# Reading a Helical Surface: Mutations in a Minibinder Against MobC

How does a small protein hold a surface that is greasy in one place and positively charged in the next? The target is MobC, a mobilisation protein from Bacteroidota. Its site is built almost entirely from helices, with leucine, isoleucine, phenylalanine and methionine side chains interrupted by arginines and lysines. A binder must cover the greasy parts without stranding polar groups there, and must answer the positive charges.

The binder is a 63-residue minibinder: two helices joined by a loop. Each variant below is compared with the parent, meaning the best design so far. All gains, losses and ties reported here are computed estimates, as are the structures; none is a measurement.

Target sequence: MNDKVKNRDRRVTIRLTEQEYGKIHSQWTNSTCRKLADFIRRRLFGKAIVTTYRNRSLDDFMAEMVQLRRELNSIGNNFNQAVHKLHMSDTDAEVKMWLRIFKKDRLTLLNHTEKIKEKINSIADQWLQ

Starting binder, the first parent: SKERKKKYKEVMKELDKVPKLLKKLEKEIKKSDSKHIDKEKIAKILEQIGEAIEKFIEALEKV

Co-folded model of the target and the binder:
Amino acid sequence: MNDKVKNRDRRVTIRLTEQEYGKIHSQWTNSTCRKLADFIRRRLFGKAIVTTYRNRSLDDFMAEMVQLRRELNSIGNNFNQAVHKLHMSDTDAEVKMWLRIFKKDRLTLLNHTEKIKEKINSIADQWLQ
Amino acid sequence: SKERKKKYKEVMKELDKVPKLLKKLEKEIKKSDSKHIDKEKIAKILEQIGEAIEKFIEALEKV
Repeated sequence: MNDKVKNRDRRVTIRLTEQEYGKIHSQWTNSTCRKLADFIRRRLFGKAIVTTYRNRSLDDFMAEMVQLRRELNSIGNNFNQAVHKLHMSDTDAEVKMWLRIFKKDRLTLLNHTEKIKEKINSIADQWLQ
Repeated sequence: SKERKKKYKEVMKELDKVPKLLKKLEKEIKKSDSKHIDKEKIAKILEQIGEAIEKFIEALEKV
């Protein structure tokens, strides 16, 4: 028998959660692969997968930045309010209480900063061209 | 391009100020747990954070 031309006659079975299957299905339907099995084989063997939609990361970034600028302006206003509250407080206990309440805004700003850095890094190639 | 690279660097420079100032603020708040609160120093750091946010937004809008 000639082993040069071989049918795929070996089978591997795995079980996936609903979430795992949904992720694979979504990635497959956004590719040029006509069969799910072809998509899976390409992924396993490190072969290139061509997507059927254009790269939208720059457009997505610009849309997200409109919303993020609004949120950053709101946080900036809250920091200005914190300055006023600090100056209106007469005791160390009042200041400490306000600063503890204000901790959520500080954490939110840190999280937004980290997210924005990640988003900018993800489009750095497009930006620098 | 040279212009885009300059804008990218400016945006990242202003963005990086925010976590540095937040770290400085947390240090001052931590001191106040055991000592008298330096309200003026904390107020100044809060103002600097607001300024850094404004400058970051301005730098981003130039892009």

## Arg4His/Lys5Asp/Glu26Arg/Asp33Glu

Problem: Four mutations fall in the binder's helix 1, and three of them alter charge. How does the variant compare with the parent?

Solution: It ranks far lower, so the parent stays. In the parent, Arg4's side chain hydrogen-bonds to the backbone of target Gln126 and packs on target Trp127; His4 keeps only the packing. Asp5 loses Lys5's contact with target Leu128. Glu26 had a salt bridge with target Arg106, and Arg26 has no steady contact, probably because like charges repel.

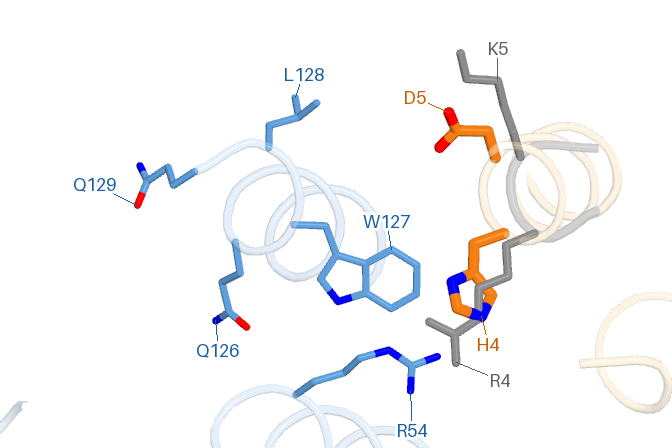
Binder mutations Arg4His and Lys5Asp, old side chains gray and new ones orange, near target residues Gln126, Trp127 and Leu128 in blue. Only one of the repeated predictions is pictured each time, with dashes for its possible hydrogen bonds; the text follows the consensus of the predictions, so the two can differ.

## Lys5Val/Leu15Pro/Glu26Phe/Glu61Gln

Problem: Two charged residues of helix 1 become greasy, proline enters the same helix, and Glu61 in helix 2 loses its charge. Does the interface tolerate this?

Solution: The predicted effect is strongly negative, and the parent is kept. The model cannot place this variant reliably, so there are no new contacts to read. At stake are Leu15's packing on target Thr113, Ile116 and Lys117, and Glu26's salt bridge with target Arg106. Proline tends to disrupt helices, which may contribute.

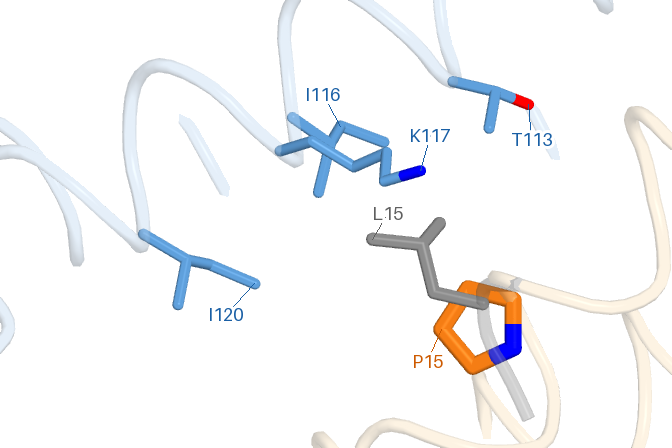
Binder mutation Leu15Pro, laid onto the earlier design's pose, near target residues Thr113, Ile116, Lys117 and Ile120.

## Leu22Met/Ile37Leu/Glu40Asp/Leu60Tyr

Problem: Three mutations swap like for like, while Leu60Tyr adds a ring and a hydroxyl near the end of helix 2. Is the parent's chemistry preserved?

Solution: Not well enough: the variant ranks lower. Met22 keeps Leu22's contacts with target Arg106, Leu109 and Leu110, and Leu37 keeps its packing while gaining a backbone hydrogen bond to target Asp92. Asp40 loses a marginal touch on target His87. Tyr60 holds target Met65 but loses Arg69, perhaps because its polar hydroxyl suits this greasy spot less well.

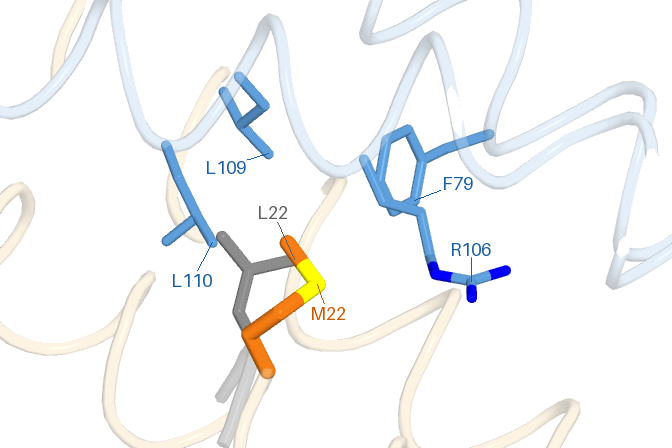
Binder mutation Leu22Met near target residues Phe79, Arg106, Leu109 and Leu110.

## Leu25Val/Ile53Met

Problem: One greasy side chain gets shorter in helix 1, and another gets longer and more flexible in helix 2. Does shape alone matter?

Solution: This variant falls far below the parent, which remains in place. Val25 trades target Arg106 for target Phe102, whereas Met53 keeps Ile53's packing on target Leu72 and Leu109. Elsewhere, Ser32's backbone hydrogen bond to target Lys96 disappears. These contacts do not fully explain so large a drop.

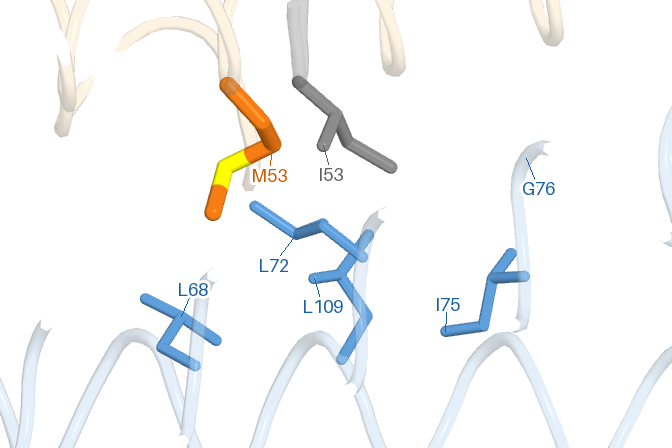
Binder mutation Ile53Met near target residues Leu68, Leu72, Ile75, Gly76 and Leu109.

## Arg4Met/Ile37Val

Problem: Can methionine stand in for the long arginine of helix 1 while the loop residue Ile37 is trimmed to valine?

Solution: The pair underperforms the parent in silico. Met4 still packs on target Trp127, but the side-chain hydrogen bond to the backbone of target Gln126 is gone; methionine is uncharged and probably a poor substitute for it. Val37 retains Ile37's packing on target Asp92, Val95 and Lys96 and adds a backbone hydrogen bond to Asp92.

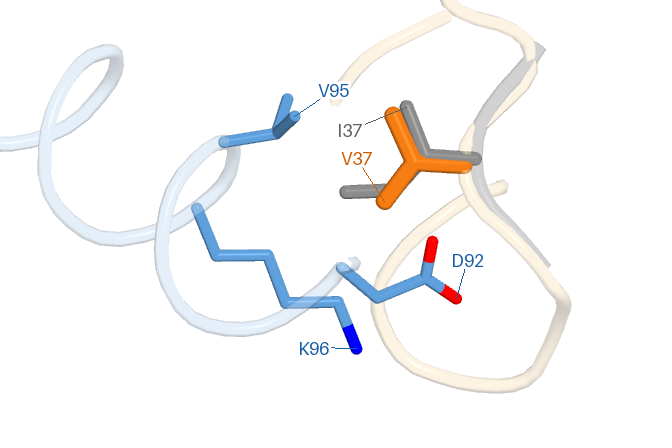
Binder mutation Ile37Val near target residues Asp92, Val95 and Lys96.

## Arg4Ile/Lys39Asn

Problem: Two long, positively charged side chains, one on each helix, give way to shorter neutral ones. What does the interface make of it?

Solution: The ranking drops a long way, and the parent survives. Ile4 has no steady target contact. Lys39's side chain had hydrogen-bonded to the backbones of target Leu86 and Ser89, while Asn39 only grazes target Leu86 and Val95. Asparagine's shorter reach is a likely part of the reason.

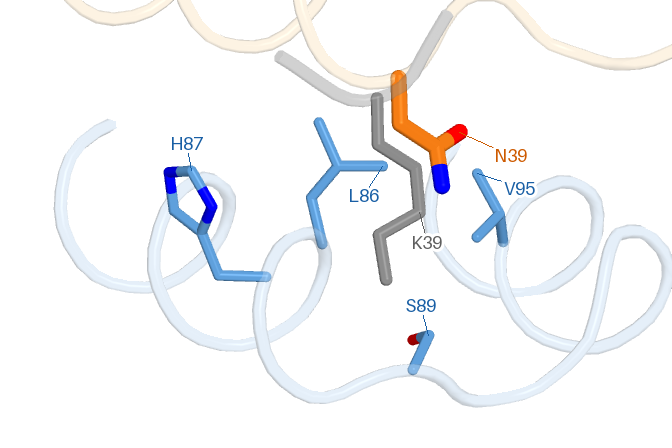
Binder mutation Lys39Asn near target residues Leu86, His87, Ser89 and Val95.

## Leu25Trp/Ser32Gln

Problem: Tryptophan offers a broad greasy face in helix 1, and glutamine extends Ser32 at that helix's far end. Is more surface better?

Solution: Here it is not, and the variant ranks far lower. Trp25 packs on target Phe79, Phe102 and Arg106, where Leu25 had only Arg106. Yet Ser32's backbone hydrogen bond to target Lys96 is lost, along with packing by binder residues Ile29, Lys39 and Leu46. The bulky ring may push its neighbours out of place.

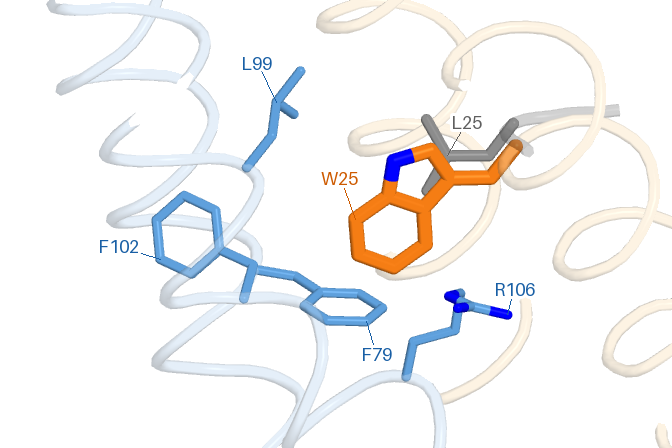
Binder mutation Leu25Trp near target residues Phe79, Leu99, Phe102 and Arg106.

## Arg4Met/Glu26Trp/Ser32Asp/Ile57Tyr

Problem: Two large aromatic residues arrive, one on each helix, beside Arg4Met and a new acid at position 32. Can the binder absorb all four?

Solution: The predicted effect is heavily negative; the parent carries on. No reliable placement emerges, so the new contacts stay unknown. The parent relied on Glu26's salt bridge with target Arg106, which uncharged tryptophan cannot form, and on Ile57's packing against target Leu72 and Asn73. No single mutation can be blamed.

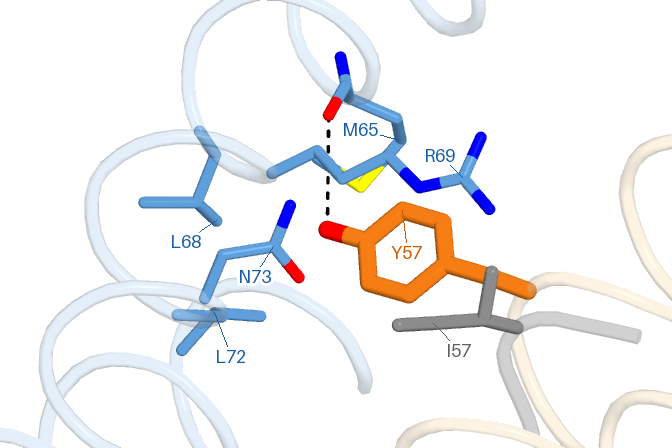
Binder mutation Ile57Tyr near target residues Met65, Leu68, Arg69, Leu72 and Asn73.

## Ala43Leu/Ile57Pro

Problem: Helix 2 gains a larger greasy side chain at position 43 and a proline at position 57. Which way does the balance tip?

Solution: Downward: the variant ranks lower than the parent. Leu43 turns Ala43's faint touches on target Val83, Leu86 and His87 into real packing. Pro57, however, swaps Ile57's contacts with target Leu72 and Asn73 for Arg69. Proline's dislike of helices may outweigh the gain, though the two mutations are not separated.

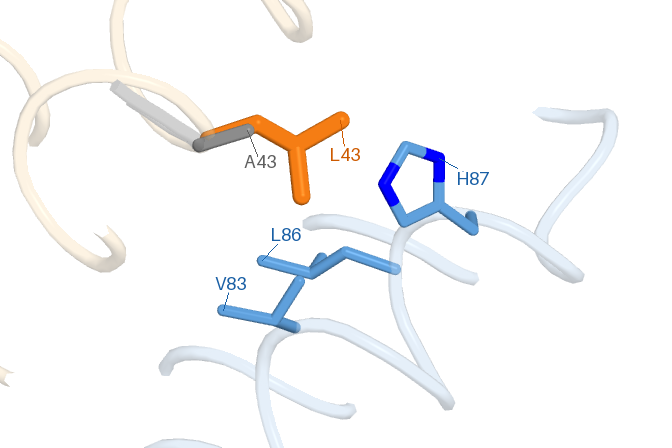
Binder mutation Ala43Leu near target residues Val83, Leu86 and His87.

## Ile53Val/Leu60Glu

Problem: In helix 2, Ile53 is trimmed slightly and Leu60 becomes an acid. Is a charge worth more than a greasy side chain?

Solution: Seemingly not, since the variant underperforms in silico. Val53 keeps the packing on target Leu72 and Leu109. Glu60 forms a salt bridge with target Arg69 but gives up target Met65. The new charge pair probably does not repay the lost greasy contact.

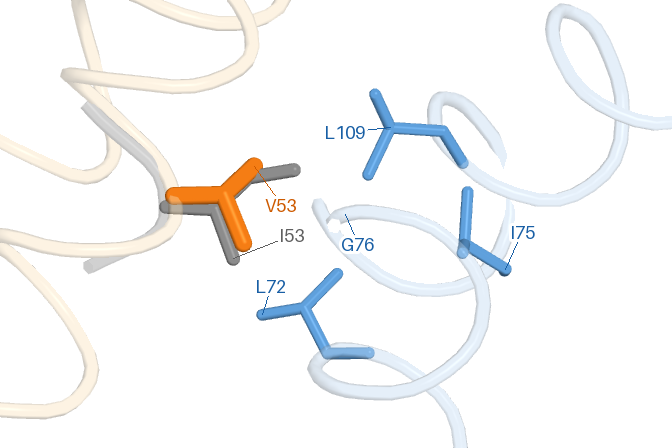
Binder mutation Ile53Val near target residues Leu72, Ile75, Gly76 and Leu109.

## Lys7His/Leu15Phe

Problem: Helix 1 takes a shorter, more weakly basic residue at position 7 and an aromatic ring at position 15. Is there room?

Solution: The variant ranks below the parent. Phe15 keeps Leu15's contacts with target Thr113, Ile116 and Lys117, and His7 loses only a marginal touch on target Trp127. The neighbouring Asp16, though, loses its salt bridge with target Lys117. The larger ring may crowd it.

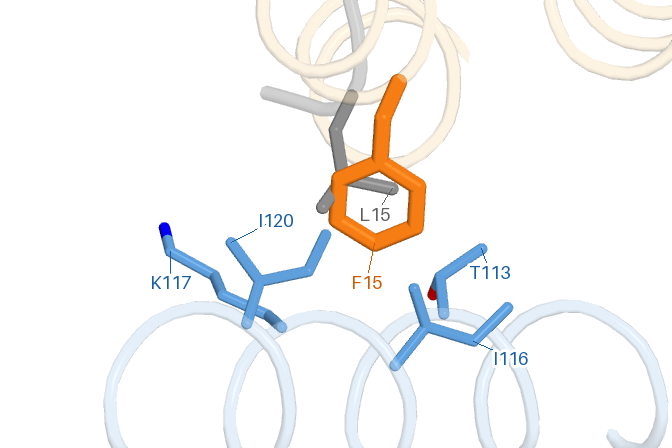
Binder mutation Leu15Phe near target residues Thr113, Ile116, Lys117 and Ile120.

## Pro19Glu/Ile37Val

Problem: Glutamate replaces a proline within helix 1, and Ile37Val returns in the loop with this new partner. Does the combination help?

Solution: It ranks higher and becomes the new parent, so both mutations carry forward. Pro19 packed on target Thr113; Glu19 instead forms a salt bridge with target Lys117, a sensible match of opposite charges. Val37 keeps Ile37's packing and adds a backbone hydrogen bond to target Asp92. The pair shares the credit.

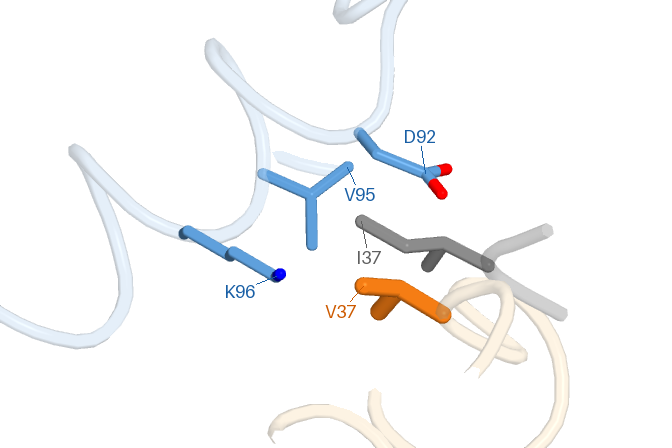
Binder mutation Ile37Val near target residues Asp92, Val95 and Lys96.

## Ser1Lys/Arg4Tyr/Glu40Lys/Ile57Thr

Problem: Against the new parent, both ends of the binder change, with two added lysines, an aromatic residue and a small polar one. Does the grip hold?

Solution: It weakens badly in the model, and the variant ranks far lower. Lys1 and Tyr4 have no steady target contact, where Ser1 had bonded to the backbone of target Leu128 and Arg4 had engaged target Trp127. Thr57 keeps target Arg69 but drops Leu72, as might be expected of a smaller, more polar side chain.

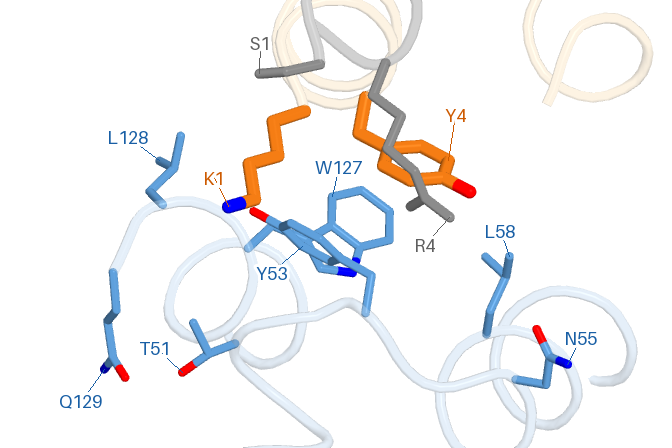
Binder mutations Ser1Lys and Arg4Tyr near target residues Trp127, Leu128 and Gln129.

## Glu19Lys/Leu22Met/Glu40Lys/Leu46Trp

Problem: The recently added Glu19 has its charge reversed, while Leu46Trp enlarges a greasy contact in helix 2. Can the second make up for the first?

Solution: The variant ranks lower, so Glu19 stays. Trp46 spreads over target Phe79, Ala82, Val83, Leu86, Leu99 and Phe102, well beyond Leu46's reach. Lys19 pairs with target Glu114 but sits close to target Lys117, where like charges likely repel. Asp16's salt bridge with Lys117 is lost too.

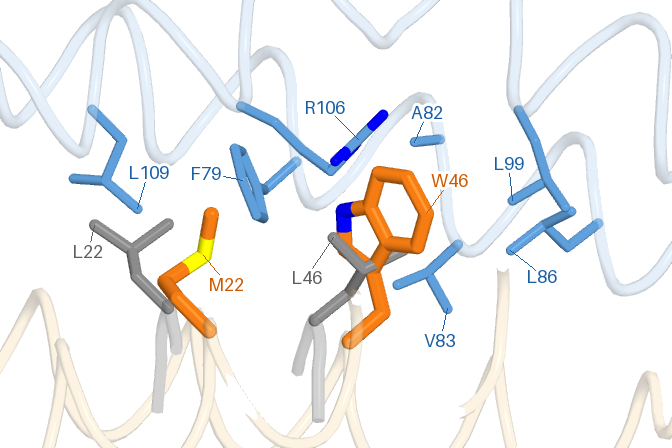
Binder mutations Leu46Trp and Leu22Met near target residues Phe79, Val83, Leu86, Leu99 and Leu109.

## Leu15Ile/Leu22Ala/Ile45Leu/Glu61Ala

Problem: Four mutations reshape or shrink side chains across both helices, and one of them removes a charge. Is anything gained by giving up size?

Solution: The variant outperforms its parent in silico and replaces it, carrying all four mutations forward. Ile15 keeps target Thr113, Ile116 and Lys117, and the small Ala22 still packs on target Leu109 and Leu110. Residue 45 has no steady target contact before or after. Ala61 even gives up a salt bridge with target Arg69. Glu26 gains packing on target Arg106 and Leu110, perhaps because the smaller Ala22 leaves room, but the contacts do not show which mutation matters most.

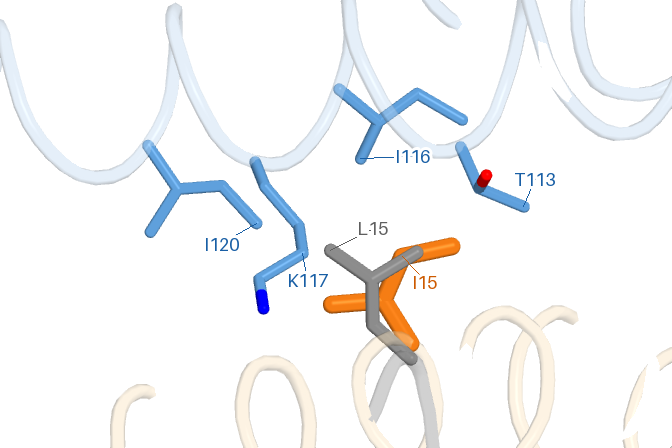
Binder mutation Leu15Ile near target residues Thr113, Ile116, Lys117 and Ile120.

## Lys7Arg/Tyr8Arg/Met12Ser/Leu25Val

Problem: Helix 1 exchanges an aromatic residue for a charged one and trims two greasy side chains. How much does it depend on them?

Solution: The outcome is a tie, and the parent is retained. Arg8 keeps target Trp127 and Leu128 but loses Ile120 and Ala124. Ser12 and Val25 merely graze target Ile120 and Arg106, which Met12 and Leu25 had packed against. Why these losses cost so little is not evident from the contacts.

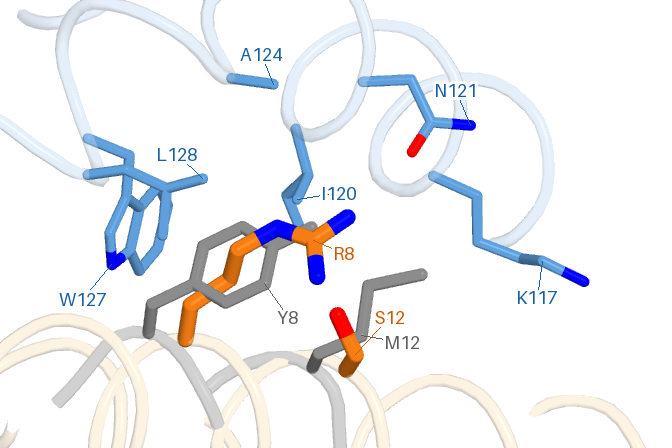
Binder mutations Tyr8Arg and Met12Ser near target residues Ile120, Ala124, Trp127 and Leu128.

## Arg4Ile/Lys23Ile/Ile29Gln/Ile53Tyr

Problem: Helix 1 swaps two basic residues for isoleucine and one isoleucine for glutamine, while tyrosine enters helix 2. Do new polar groups find partners?

Solution: They do, yet the variant ranks far lower. Gln29 hydrogen-bonds to target Arg106 and to the backbone of target Leu99, and Tyr53 reaches target Leu72, Ile75, Gly76 and Leu109. Ile4 packs on target Trp127 but loses Arg4's hydrogen bonds to it, a plausible part of the cost given isoleucine's nonpolar side chain.

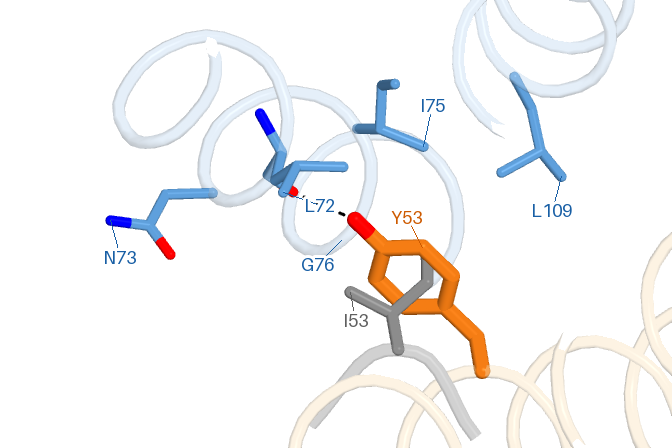
Binder mutation Ile53Tyr near target residues Leu72, Ile75, Gly76 and Leu109.

## Ala22Gln/Val63Leu

Problem: Position 22 becomes longer and polar, and the C-terminal valine gains a little bulk. Are these small adjustments?

Solution: Not by their predicted effect, which is strongly negative. Gln22 keeps target Leu109 but loses Leu110; a polar side chain is probably a poor match for this leucine pair. Leu63 holds target Trp127 and lets go of target Met62. Arg4's backbone hydrogen bond to Trp127 also vanishes.

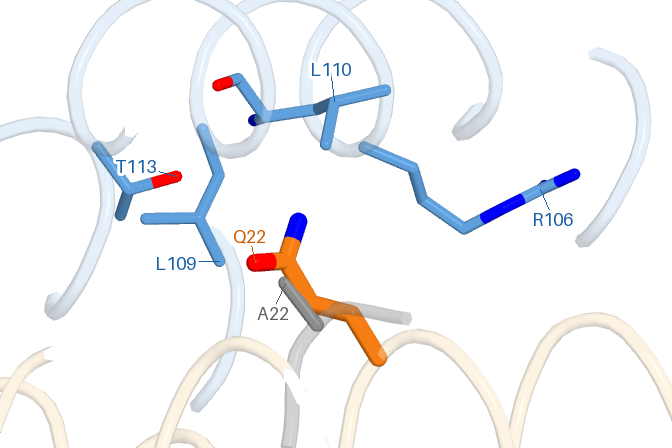
Binder mutation Ala22Gln near target residues Arg106, Leu109, Leu110 and Thr113.

## Arg4Phe/Val18Phe/Glu26Leu/Glu47Asp

Problem: Two phenylalanines and a leucine make helix 1 greasier, and Glu47 in helix 2 is shortened. Does extra greasiness pay?

Solution: The variant ranks far lower, and the parent stands. Its placement is too uncertain to yield contacts. The parent has Arg4 bonded to target Trp127, Val18 packed on target Leu109 and Thr113, and Glu26 paired with target Arg106. Leucine cannot replace that last charge pair, but the blame remains shared.

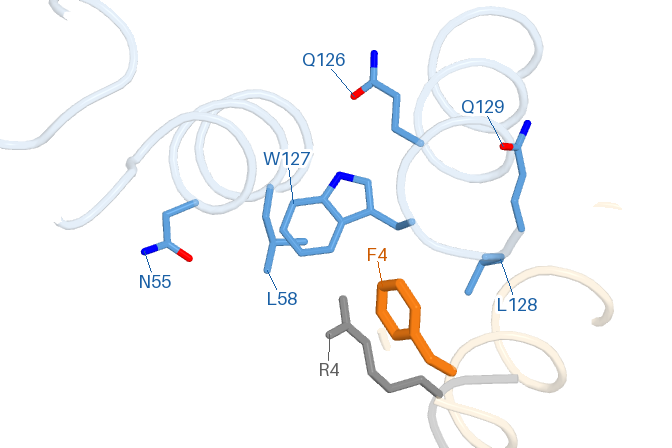
Binder mutation Arg4Phe near target residues Gln126, Trp127 and Leu128.

## The best design

The best design overall is the parent that emerged from Leu15Ile/Leu22Ala/Ile45Leu/Glu61Ala, which also carries Pro19Glu/Ile37Val. It ranks far higher than the starting binder, with a confidently predicted interface.

Final binder: SKERKKKYKEVMKEIDKVEKLAKKLEKEIKKSDSKHVDKEKIAKLLEQIGEAIEKFIEALAKV

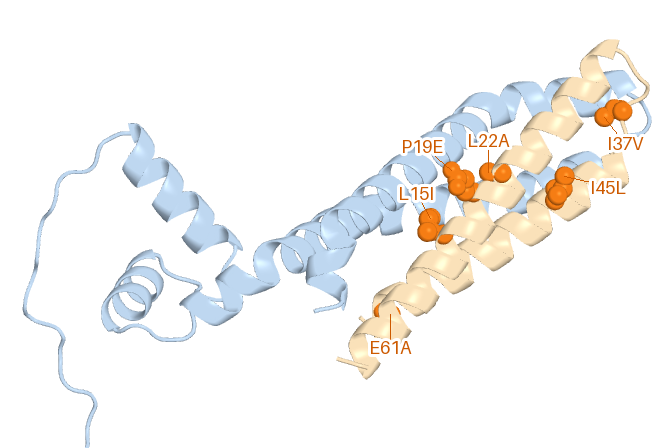
The whole final complex, with the target in pale blue, the binder in pale orange and the side chains that differ from the start as orange spheres.

## What this target wants from a binder

The predictions favor a helix 1 that alternates charge and grease. Arg4 belongs beside target Trp127: histidine, methionine, isoleucine, tyrosine and phenylalanine all appear there only in lower-ranking variants, though never alone. Acids suit positions 16, 19 and 26, facing target Lys117 and Arg106. Between them, position 15 favors leucine or isoleucine over proline or phenylalanine, and position 22 seems to favor a small alanine over methionine or glutamine.

In the loop, Val37 keeps its contacts in both variants that introduce it, but only one ranks higher, so its own value is unsettled. In helix 2, Lys39 suits the backbone of target Leu86 and Ser89, and greasy side chains suit positions 46, 53, 57 and 60, against target residues such as Phe79, Leu72 and Met65.

What is best avoided? Positive charge close to target Lys117 or Arg106, new prolines within the helices, and polar groups against the leucines. Added bulk deserves caution: Trp25, Trp46 and Tyr53 all gain contacts in variants that still rank lower. Since most mutations arrive in company, these are leanings rather than rules.